Biochemist: Which surface of this bacterial cysteine dioxygenase type I does our 64-residue minibinder cover?

Target: MEPMDANTSHEHLSGNAVTWPAELDALRADPRHHRLLFENEIVRVLDTLIQPGDITELHTHCFAAALYVVSWSDFIRYDEKGNVILDSRSLSKTPEPNTALWTSAIDPHRLRNVGTAPLHIISTELKLYHETV

Starting binder: MMTEQEKVLKYFQDIIDNPSYAEKPKKAARILKEVIEKYYPDGKDEEGLLKIKEYYEDKFIQWA

Predicted starting complex, target first:
Amino acid sequence: MEPMDANTSHEHLSGNAVTWPAELDALRADPRHHRLLFENEIVRVLDTLIQPGDITELHTHCFAAALYVVSWSDFIRYDEKGNVILDSRSLSKTPEPNTALWTSAIDPHRLRNVGTAPLHIISTELKLYHETV
Amino acid sequence: MMTEQEKVLKYFQDIIDNPSYAEKPKKAARILKEVIEKYYPDGKDEEGLLKIKEYYEDKFIQWA
Repeated sequence: MEPMDANTSHEHLSGNAVTWPAELDALRADPRHHRLLFENEIVRVLDTLIQPGDITELHTHCFAAALYVVSWSDFIRYDEKGNVILDSRSLSKTPEPNTALWTSAIDPHRLRNVGTAPLHIISTELKLYHETV
Repeated sequence: MMTEQEKVLKYFQDIIDNPSYAEKPKKAARILKEVIEKYYPDGKDEEGLLKIKEYYEDKFIQWA
């Protein structure tokens, strides 16, 4: 059976107009750093943990999510071509542990932990939410 | 000593000039640099300058 069947479409990676192949989903593409904690029809909860010096595989998150910061570390985010999208070391403000953040769906990327602490995030992905703007 | 305006312009210029950066963040940096040059030419609105930098950062600080 071919791995690229009809359900690589909108139903499993759907968020705001996301069309990426299912194999790029974080749980499939980068299982070393992403662990499933809970899932139902409404939410998917991921445990993301990236140790200092590690870099993820190329992956995407097709849903917007609420994030809980367990541990923060500086990172560089790269696009699929290896170019820098963001270097967190240049940010004006950094999140504190035990706070929450919001994120939109994320195009395919790699994340490198360039700090000295674990980058540890619990994300609650909203499977039915659709951003209009 | 650099003014706040000079610091924010340098922040964007360093992104624009870095060949390792993707085009999407570079394009945003160019646009916001032009906004600063046109609407904040004397640098007196330091709070507004910081808000422009924070606006850019919020667009690219997507997690996980």

Structural biologist: It lies along the target's V84 to L86 strand and nearby S90 to S92, with its tail reaching toward target R77 and H61. Nothing here is made or measured; structures and outcomes alike are predictions.

Biochemist: Each step is compared with the baseline, the best design so far. True or false: Y21H costs the binder some binding.

Structural biologist: True, the predicted loss is large. Binder loop residue Y21 rests against target V84, and with histidine no reliable pose emerges. A smaller, more polar ring may cover valine poorly.

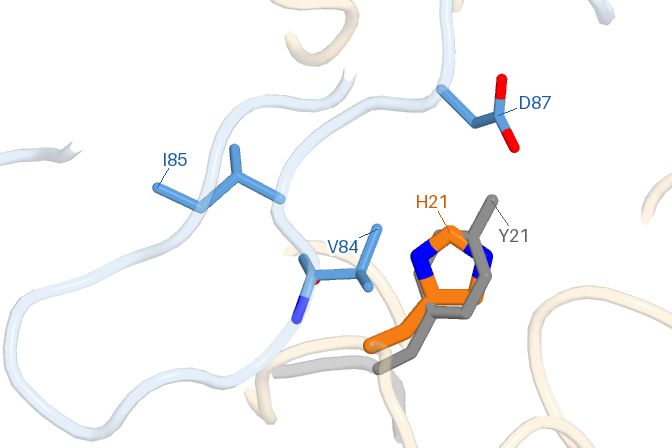
Y21H overlaid on the earlier pose, with the old side chain gray, the new one orange, and target V84, I85 and D87 blue. Each close-up shows one of several predicted models, with close polar atoms joined by dashes; some don't hold up in repeat predictions, and the text doesn't count them.

Biochemist: Is A64P likely to hurt the interaction?

Structural biologist: No, predicted binding stays about the same. The binder's terminal alanine makes backbone hydrogen bonds to target H61 and H109. Proline trades these for nonpolar contact with target L111 and L119, perhaps an even exchange. Alanine stays.

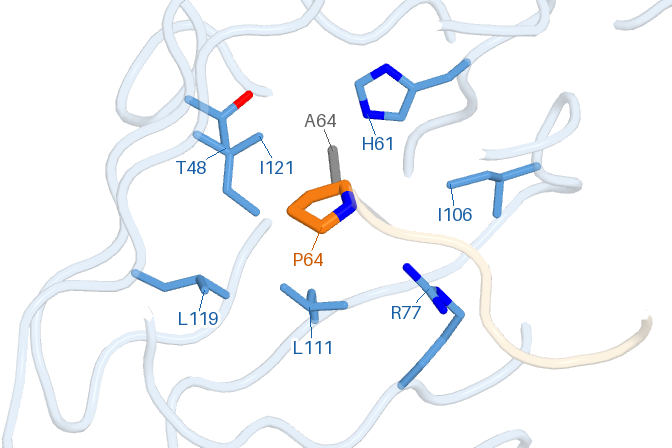
A64P with target H61, L111 and L119.

Biochemist: Does K53T bind less or more avidly than the baseline?

Structural biologist: Far less avidly, by prediction. K53, in the binder's third helix, hydrogen-bonds to target S92. Threonine is shorter and less suited to helices, either of which could explain why the variant has no convincing placement.

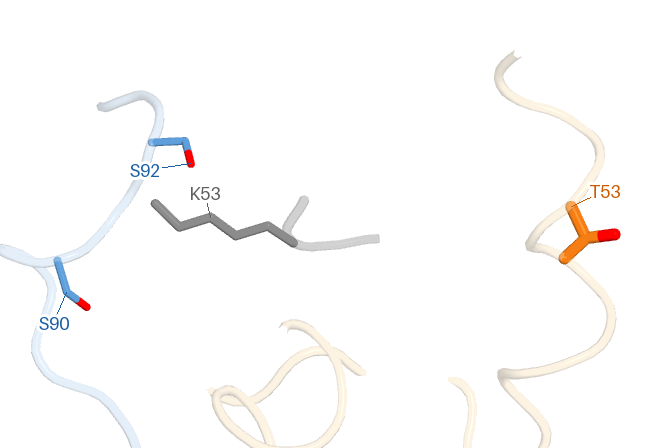
K53T overlaid on the earlier pose, with target S90 and S92.

Biochemist: Does A22N make the binder stick better?

Structural biologist: No, modelled binding is much worse. Binder loop residue A22 pairs its backbone with that of target V84. With asparagine the pose becomes uncertain, suggesting that this close approach leaves little room.

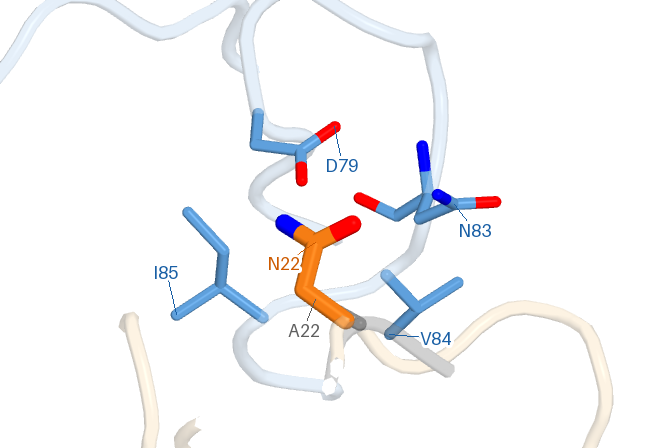
A22N overlaid on the earlier pose, with target N83, V84 and I85.

Biochemist: True or false: A22H loses binding.

Structural biologist: True, a large loss is predicted. Again no dependable pose appears. Histidine's bulk may likewise obstruct the backbone pairing with target V84.

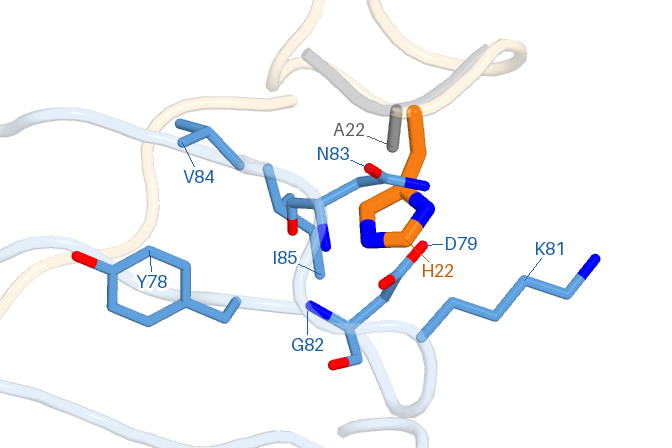
A22H overlaid on the earlier pose, with target D79, N83 and V84.

Biochemist: Would S20K+Y21E hurt the interaction?

Structural biologist: Yes, it is expected to hurt badly. Binder S20 shares a backbone hydrogen bond with target V84, which binder Y21 covers. Charged replacements may suit this nonpolar spot poorly, but the pose is unresolved and neither edit is isolated.

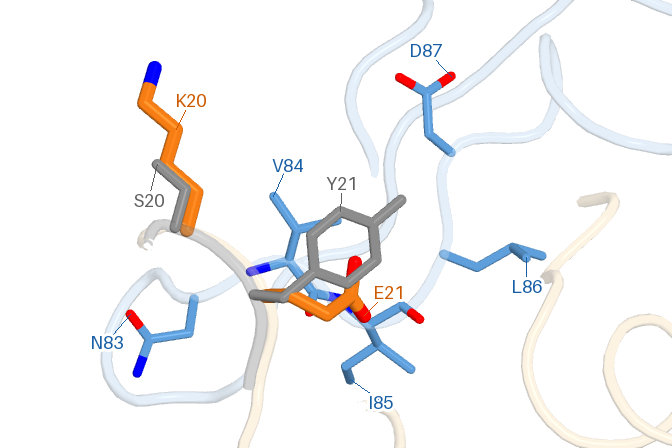
S20K+Y21E overlaid on the earlier pose, with target N83 through D87.

Biochemist: Is Q62G a less or more avid binder?

Structural biologist: Far more avid in the prediction, so it becomes the baseline. Q62 in the binder's tail hydrogen-bonds to target R77 and S104 and leans on I106. Glycine only grazes that area, but binder I61 gains a backbone bond to target R77, and binder W63 shifts from target W72, F75 and P95 toward H61 and A65. Flexibility probably lets the tail settle better.

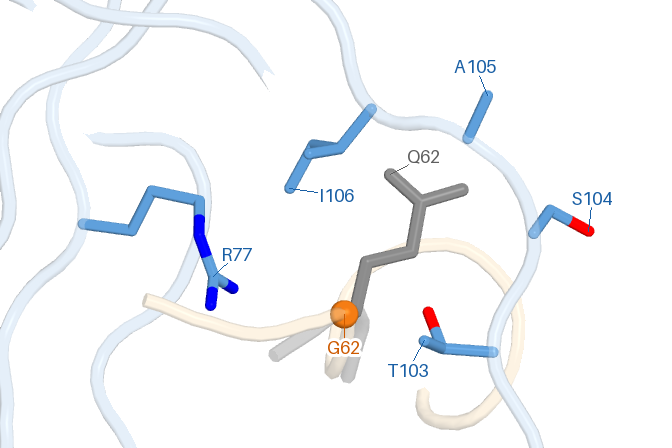
Q62G with target R77, S104 and I106.

Biochemist: True or false: A64P costs binding on this baseline.

Structural biologist: True, predicted binding falls. Binder A64 now bonds through its backbone to target H59 and touches L111. Proline adds contacts, including target H34, T48 and I121, but binder Y11 leaves target S90 and binder W63 loses its bond to target S104. Proline's value seems to depend on its neighbours.

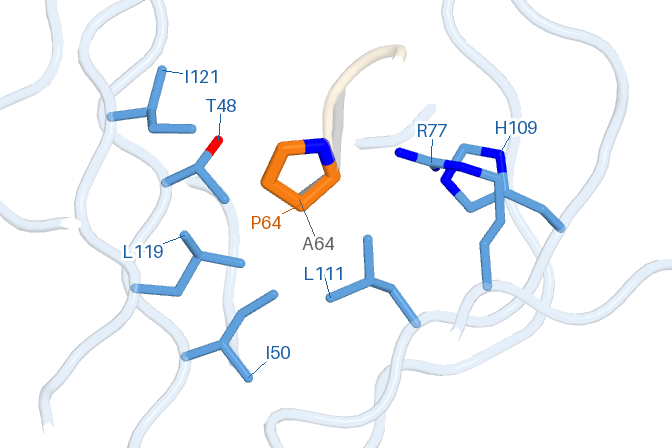
A64P with target T48, I50, L111 and I121.

Biochemist: Is E57D likely to do harm?

Structural biologist: Yes, computed binding weakens. E57, in the binder's third helix, touches target L91 and hydrogen-bonds to target S92. Aspartate keeps only the L91 contact, perhaps falling short of the serine in this arrangement.

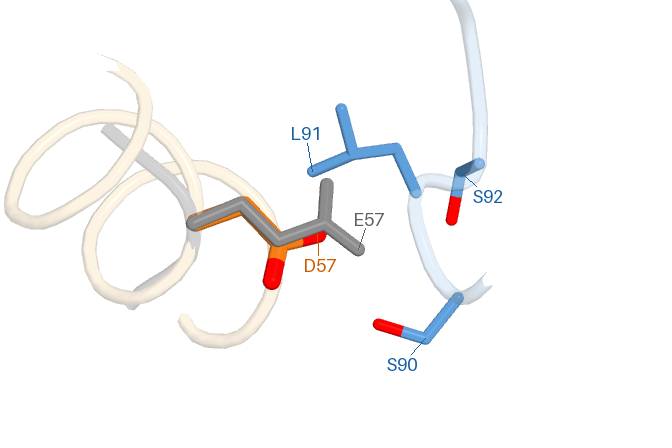
E57D with target S90, L91 and S92.

Biochemist: Does F60L bind less or more avidly?

Structural biologist: Much less avidly, as modelled. F60, in the same binder helix, covers target I85 and L86 and makes a backbone bond to target R77. Leucine holds no lasting contact, suggesting that this patch needs the ring's reach and shape.

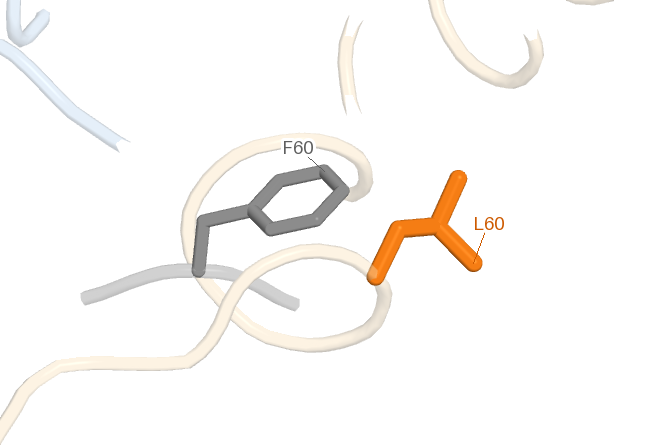
F60L with the old binder overlaid on the new pose and no target residue near enough to draw.

Biochemist: Does Y21R+G62Q+A64I improve the grip?

Structural biologist: No, predicted binding drops sharply, with no trustworthy pose. The binder gives up its ring against target V84 and its flexible glycine, and adds bulk beside target L111. The blame cannot be divided among them.

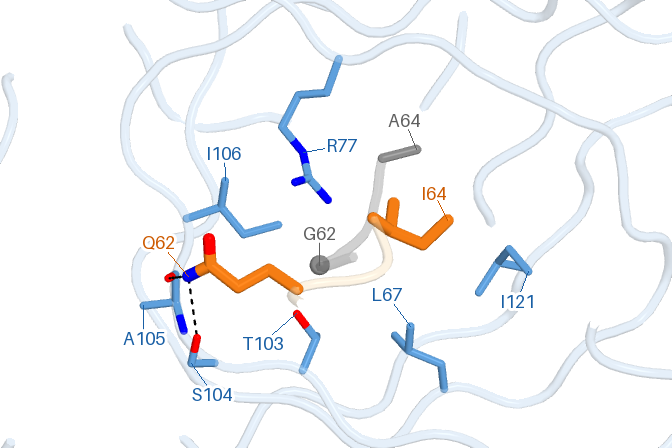
G62Q+A64I with target L67, R77, I106 and I121.

Biochemist: True or false: W63M sacrifices binding.

Structural biologist: False, predicted binding is roughly retained, and the baseline stands. Binder W63 touches a broad patch, including target T103, I106 and S123. Methionine keeps just the packing against target H61 and L67 and the backbone bond to R77, so much of the ring's contact appears dispensable.

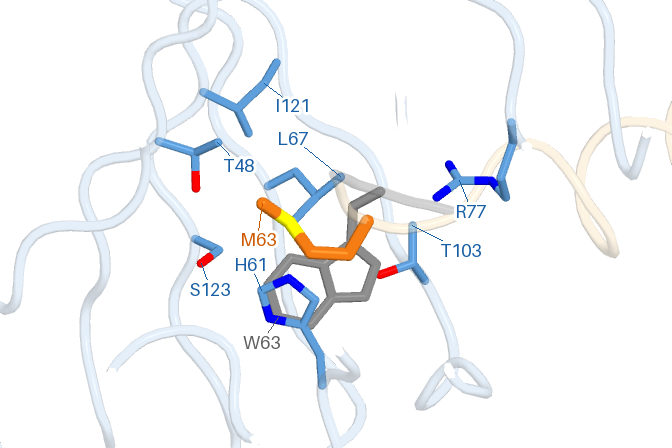
W63M with target H61, L67 and R77.

Biochemist: Would E57D+W63G+A64P hurt the interaction?

Structural biologist: No, it is predicted to help, and all three enter the baseline. Binder D57 again keeps only target L91. G63 gives up the ring's packing but bonds through its backbone to target R77 and T103, while P64 bonds to target H34 and H59 and touches T48 and I121. E57D and A64P each hurt the previous baseline alone. Removing tryptophan may accommodate proline, but no step isolates W63G.

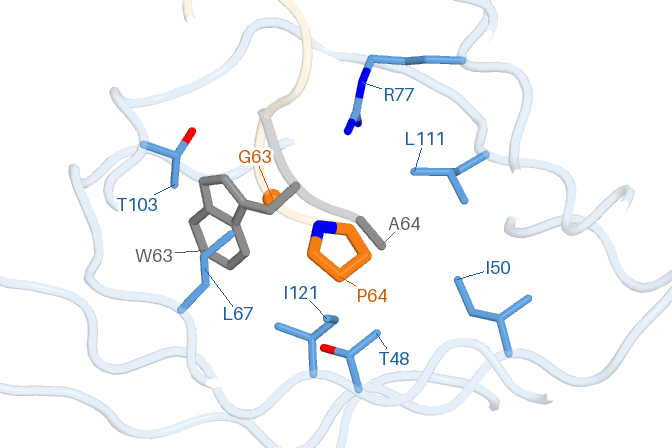
W63G+A64P with target T48, R77, T103 and I121.

Biochemist: Is A22S+P25Q+F60V less or more avid?

Structural biologist: Far less avid by prediction, with no settled placement. Binder A22 pairs with target V84, P25 in the second helix touches target I85, and F60 covers target I85 and L86. All three edits could disturb the hold on that strand.

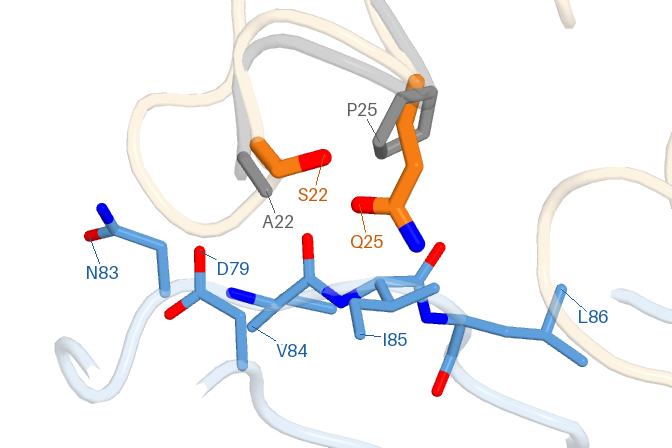
A22S+P25Q overlaid on the earlier pose, with target V84, I85 and L86.

Biochemist: Does L49I make it stick better?

Structural biologist: No, computed binding stays roughly where it is, so the baseline is unchanged. Neither side chain at this position in the binder's third helix consistently reaches the target.

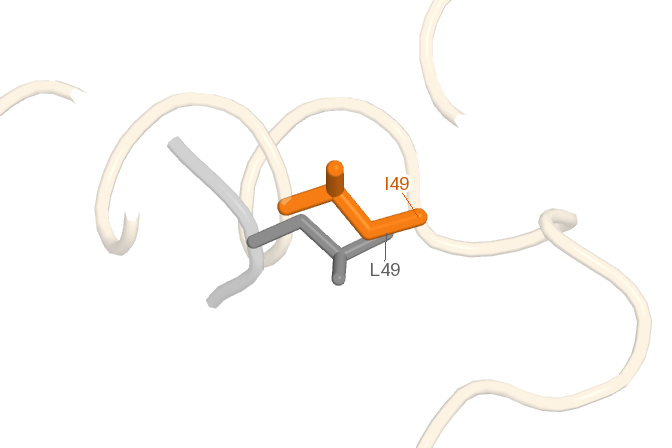
L49I, with no target residue near enough to draw.

Biochemist: True or false: Y11N+P25W costs binding.

Structural biologist: True, the expected loss is large. Y11, in the binder's first helix, hydrogen-bonds to target S90, and P25 meets target I85. The variant sits differently, with N11 against target F38 and W25 against target D47, H120 and I122. Either edit could displace it.

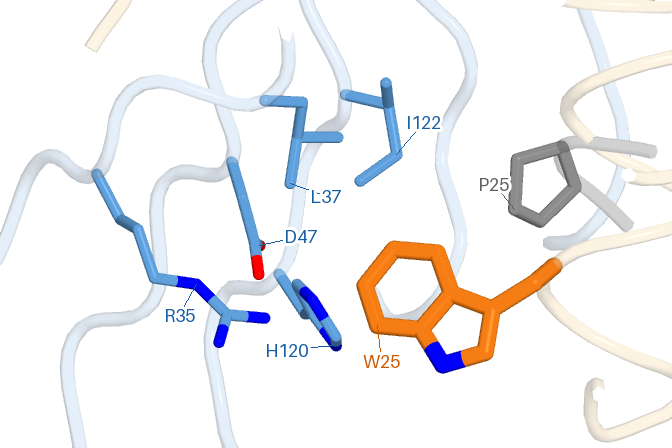
P25W with the old binder overlaid on the new pose, beside target D47, H120 and I122.

Biochemist: Is L49I+I61R likely to hurt?

Structural biologist: No, modelled binding improves, and both join the baseline. Binder I49 still makes no lasting contact. I61, ending the binder's third helix, touches target L86 and L91; arginine keeps target L91, reaches W72 and L101, and hydrogen-bonds to the W102 backbone. Binder D57 also gains bonds to target S92. Since L49I alone changes little, arginine's long stem and polar tip probably supply the gain.

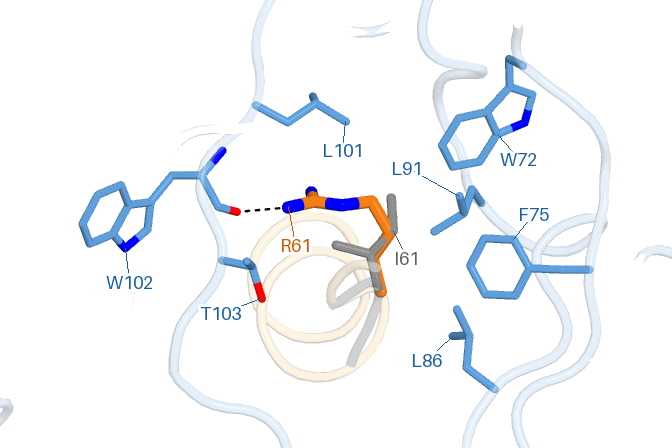
I61R with target W72, L91, L101 and W102.

Biochemist: Does F60Y bind less or more avidly?

Structural biologist: Far less avidly, the prediction says. Tyrosine still covers target I85 and L86 and adds a backbone bond to target R77, while binder D57 loses its bonds to target S92. These contacts do not fully explain so large a drop.

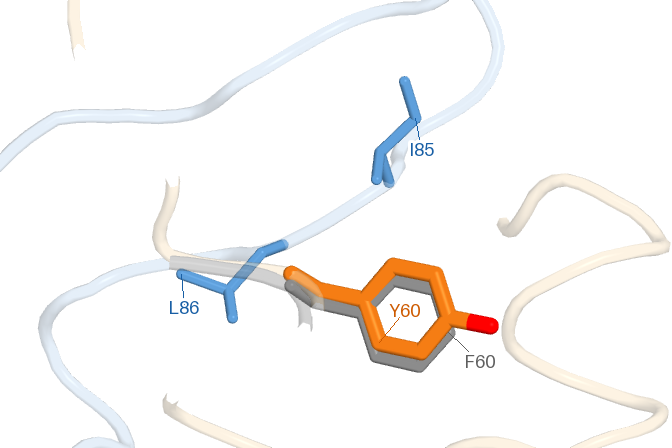
F60Y with target I85 and L86.

Biochemist: Does A22L make the binder stick better?

Structural biologist: No, predicted binding is far worse. Alanine's backbone pairing with target V84 gives way to an uncertain pose. Nonpolar leucine fares like asparagine and histidine, which points to size as the likely problem.

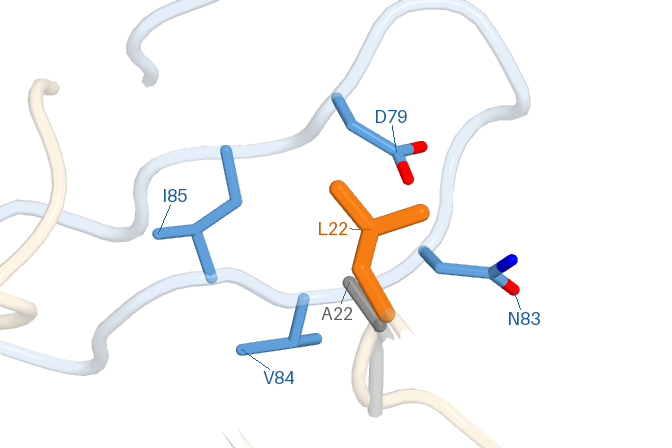
A22L overlaid on the earlier pose, with target N83, V84 and I85.

Biochemist: Which design comes out best overall?

Structural biologist: The one carrying L49I+E57D+I61R+Q62G+W63G+A64P, predicted to bind far better than the start, with a confidently modelled interface.

Final binder: MMTEQEKVLKYFQDIIDNPSYAEKPKKAARILKEVIEKYYPDGKDEEGILKIKEYYDDKFRGGP

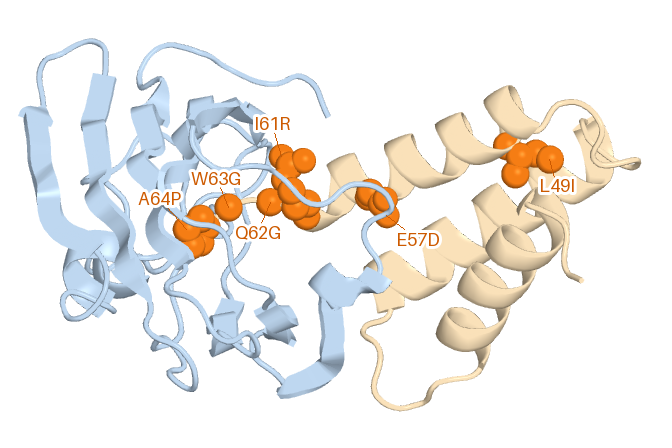
The whole final complex, target pale blue and binder pale orange, with side chains that differ from the start as orange spheres.

Biochemist: What does this target want from a binder?

Structural biologist: The predictions favor a close fit along the target's V84 to L86 strand: backbone pairing from binder S20 and a small A22, with nonpolar cover from Y21, P25 and F60. Binder Y11, K53 and D57 hydrogen-bond to target S90 or S92, and binder K24 forms a salt bridge with target D107, though no step probes it.

They also favor a long arginine at binder position 61 and a flexible tail that offers its backbone to target R77 and the nearby histidines. Glycine suits position 62, while D57, G63 and P64 are supported only as a set. They disfavor bulk at 22, histidine at 21, threonine at 53, and even leucine or tyrosine in place of F60.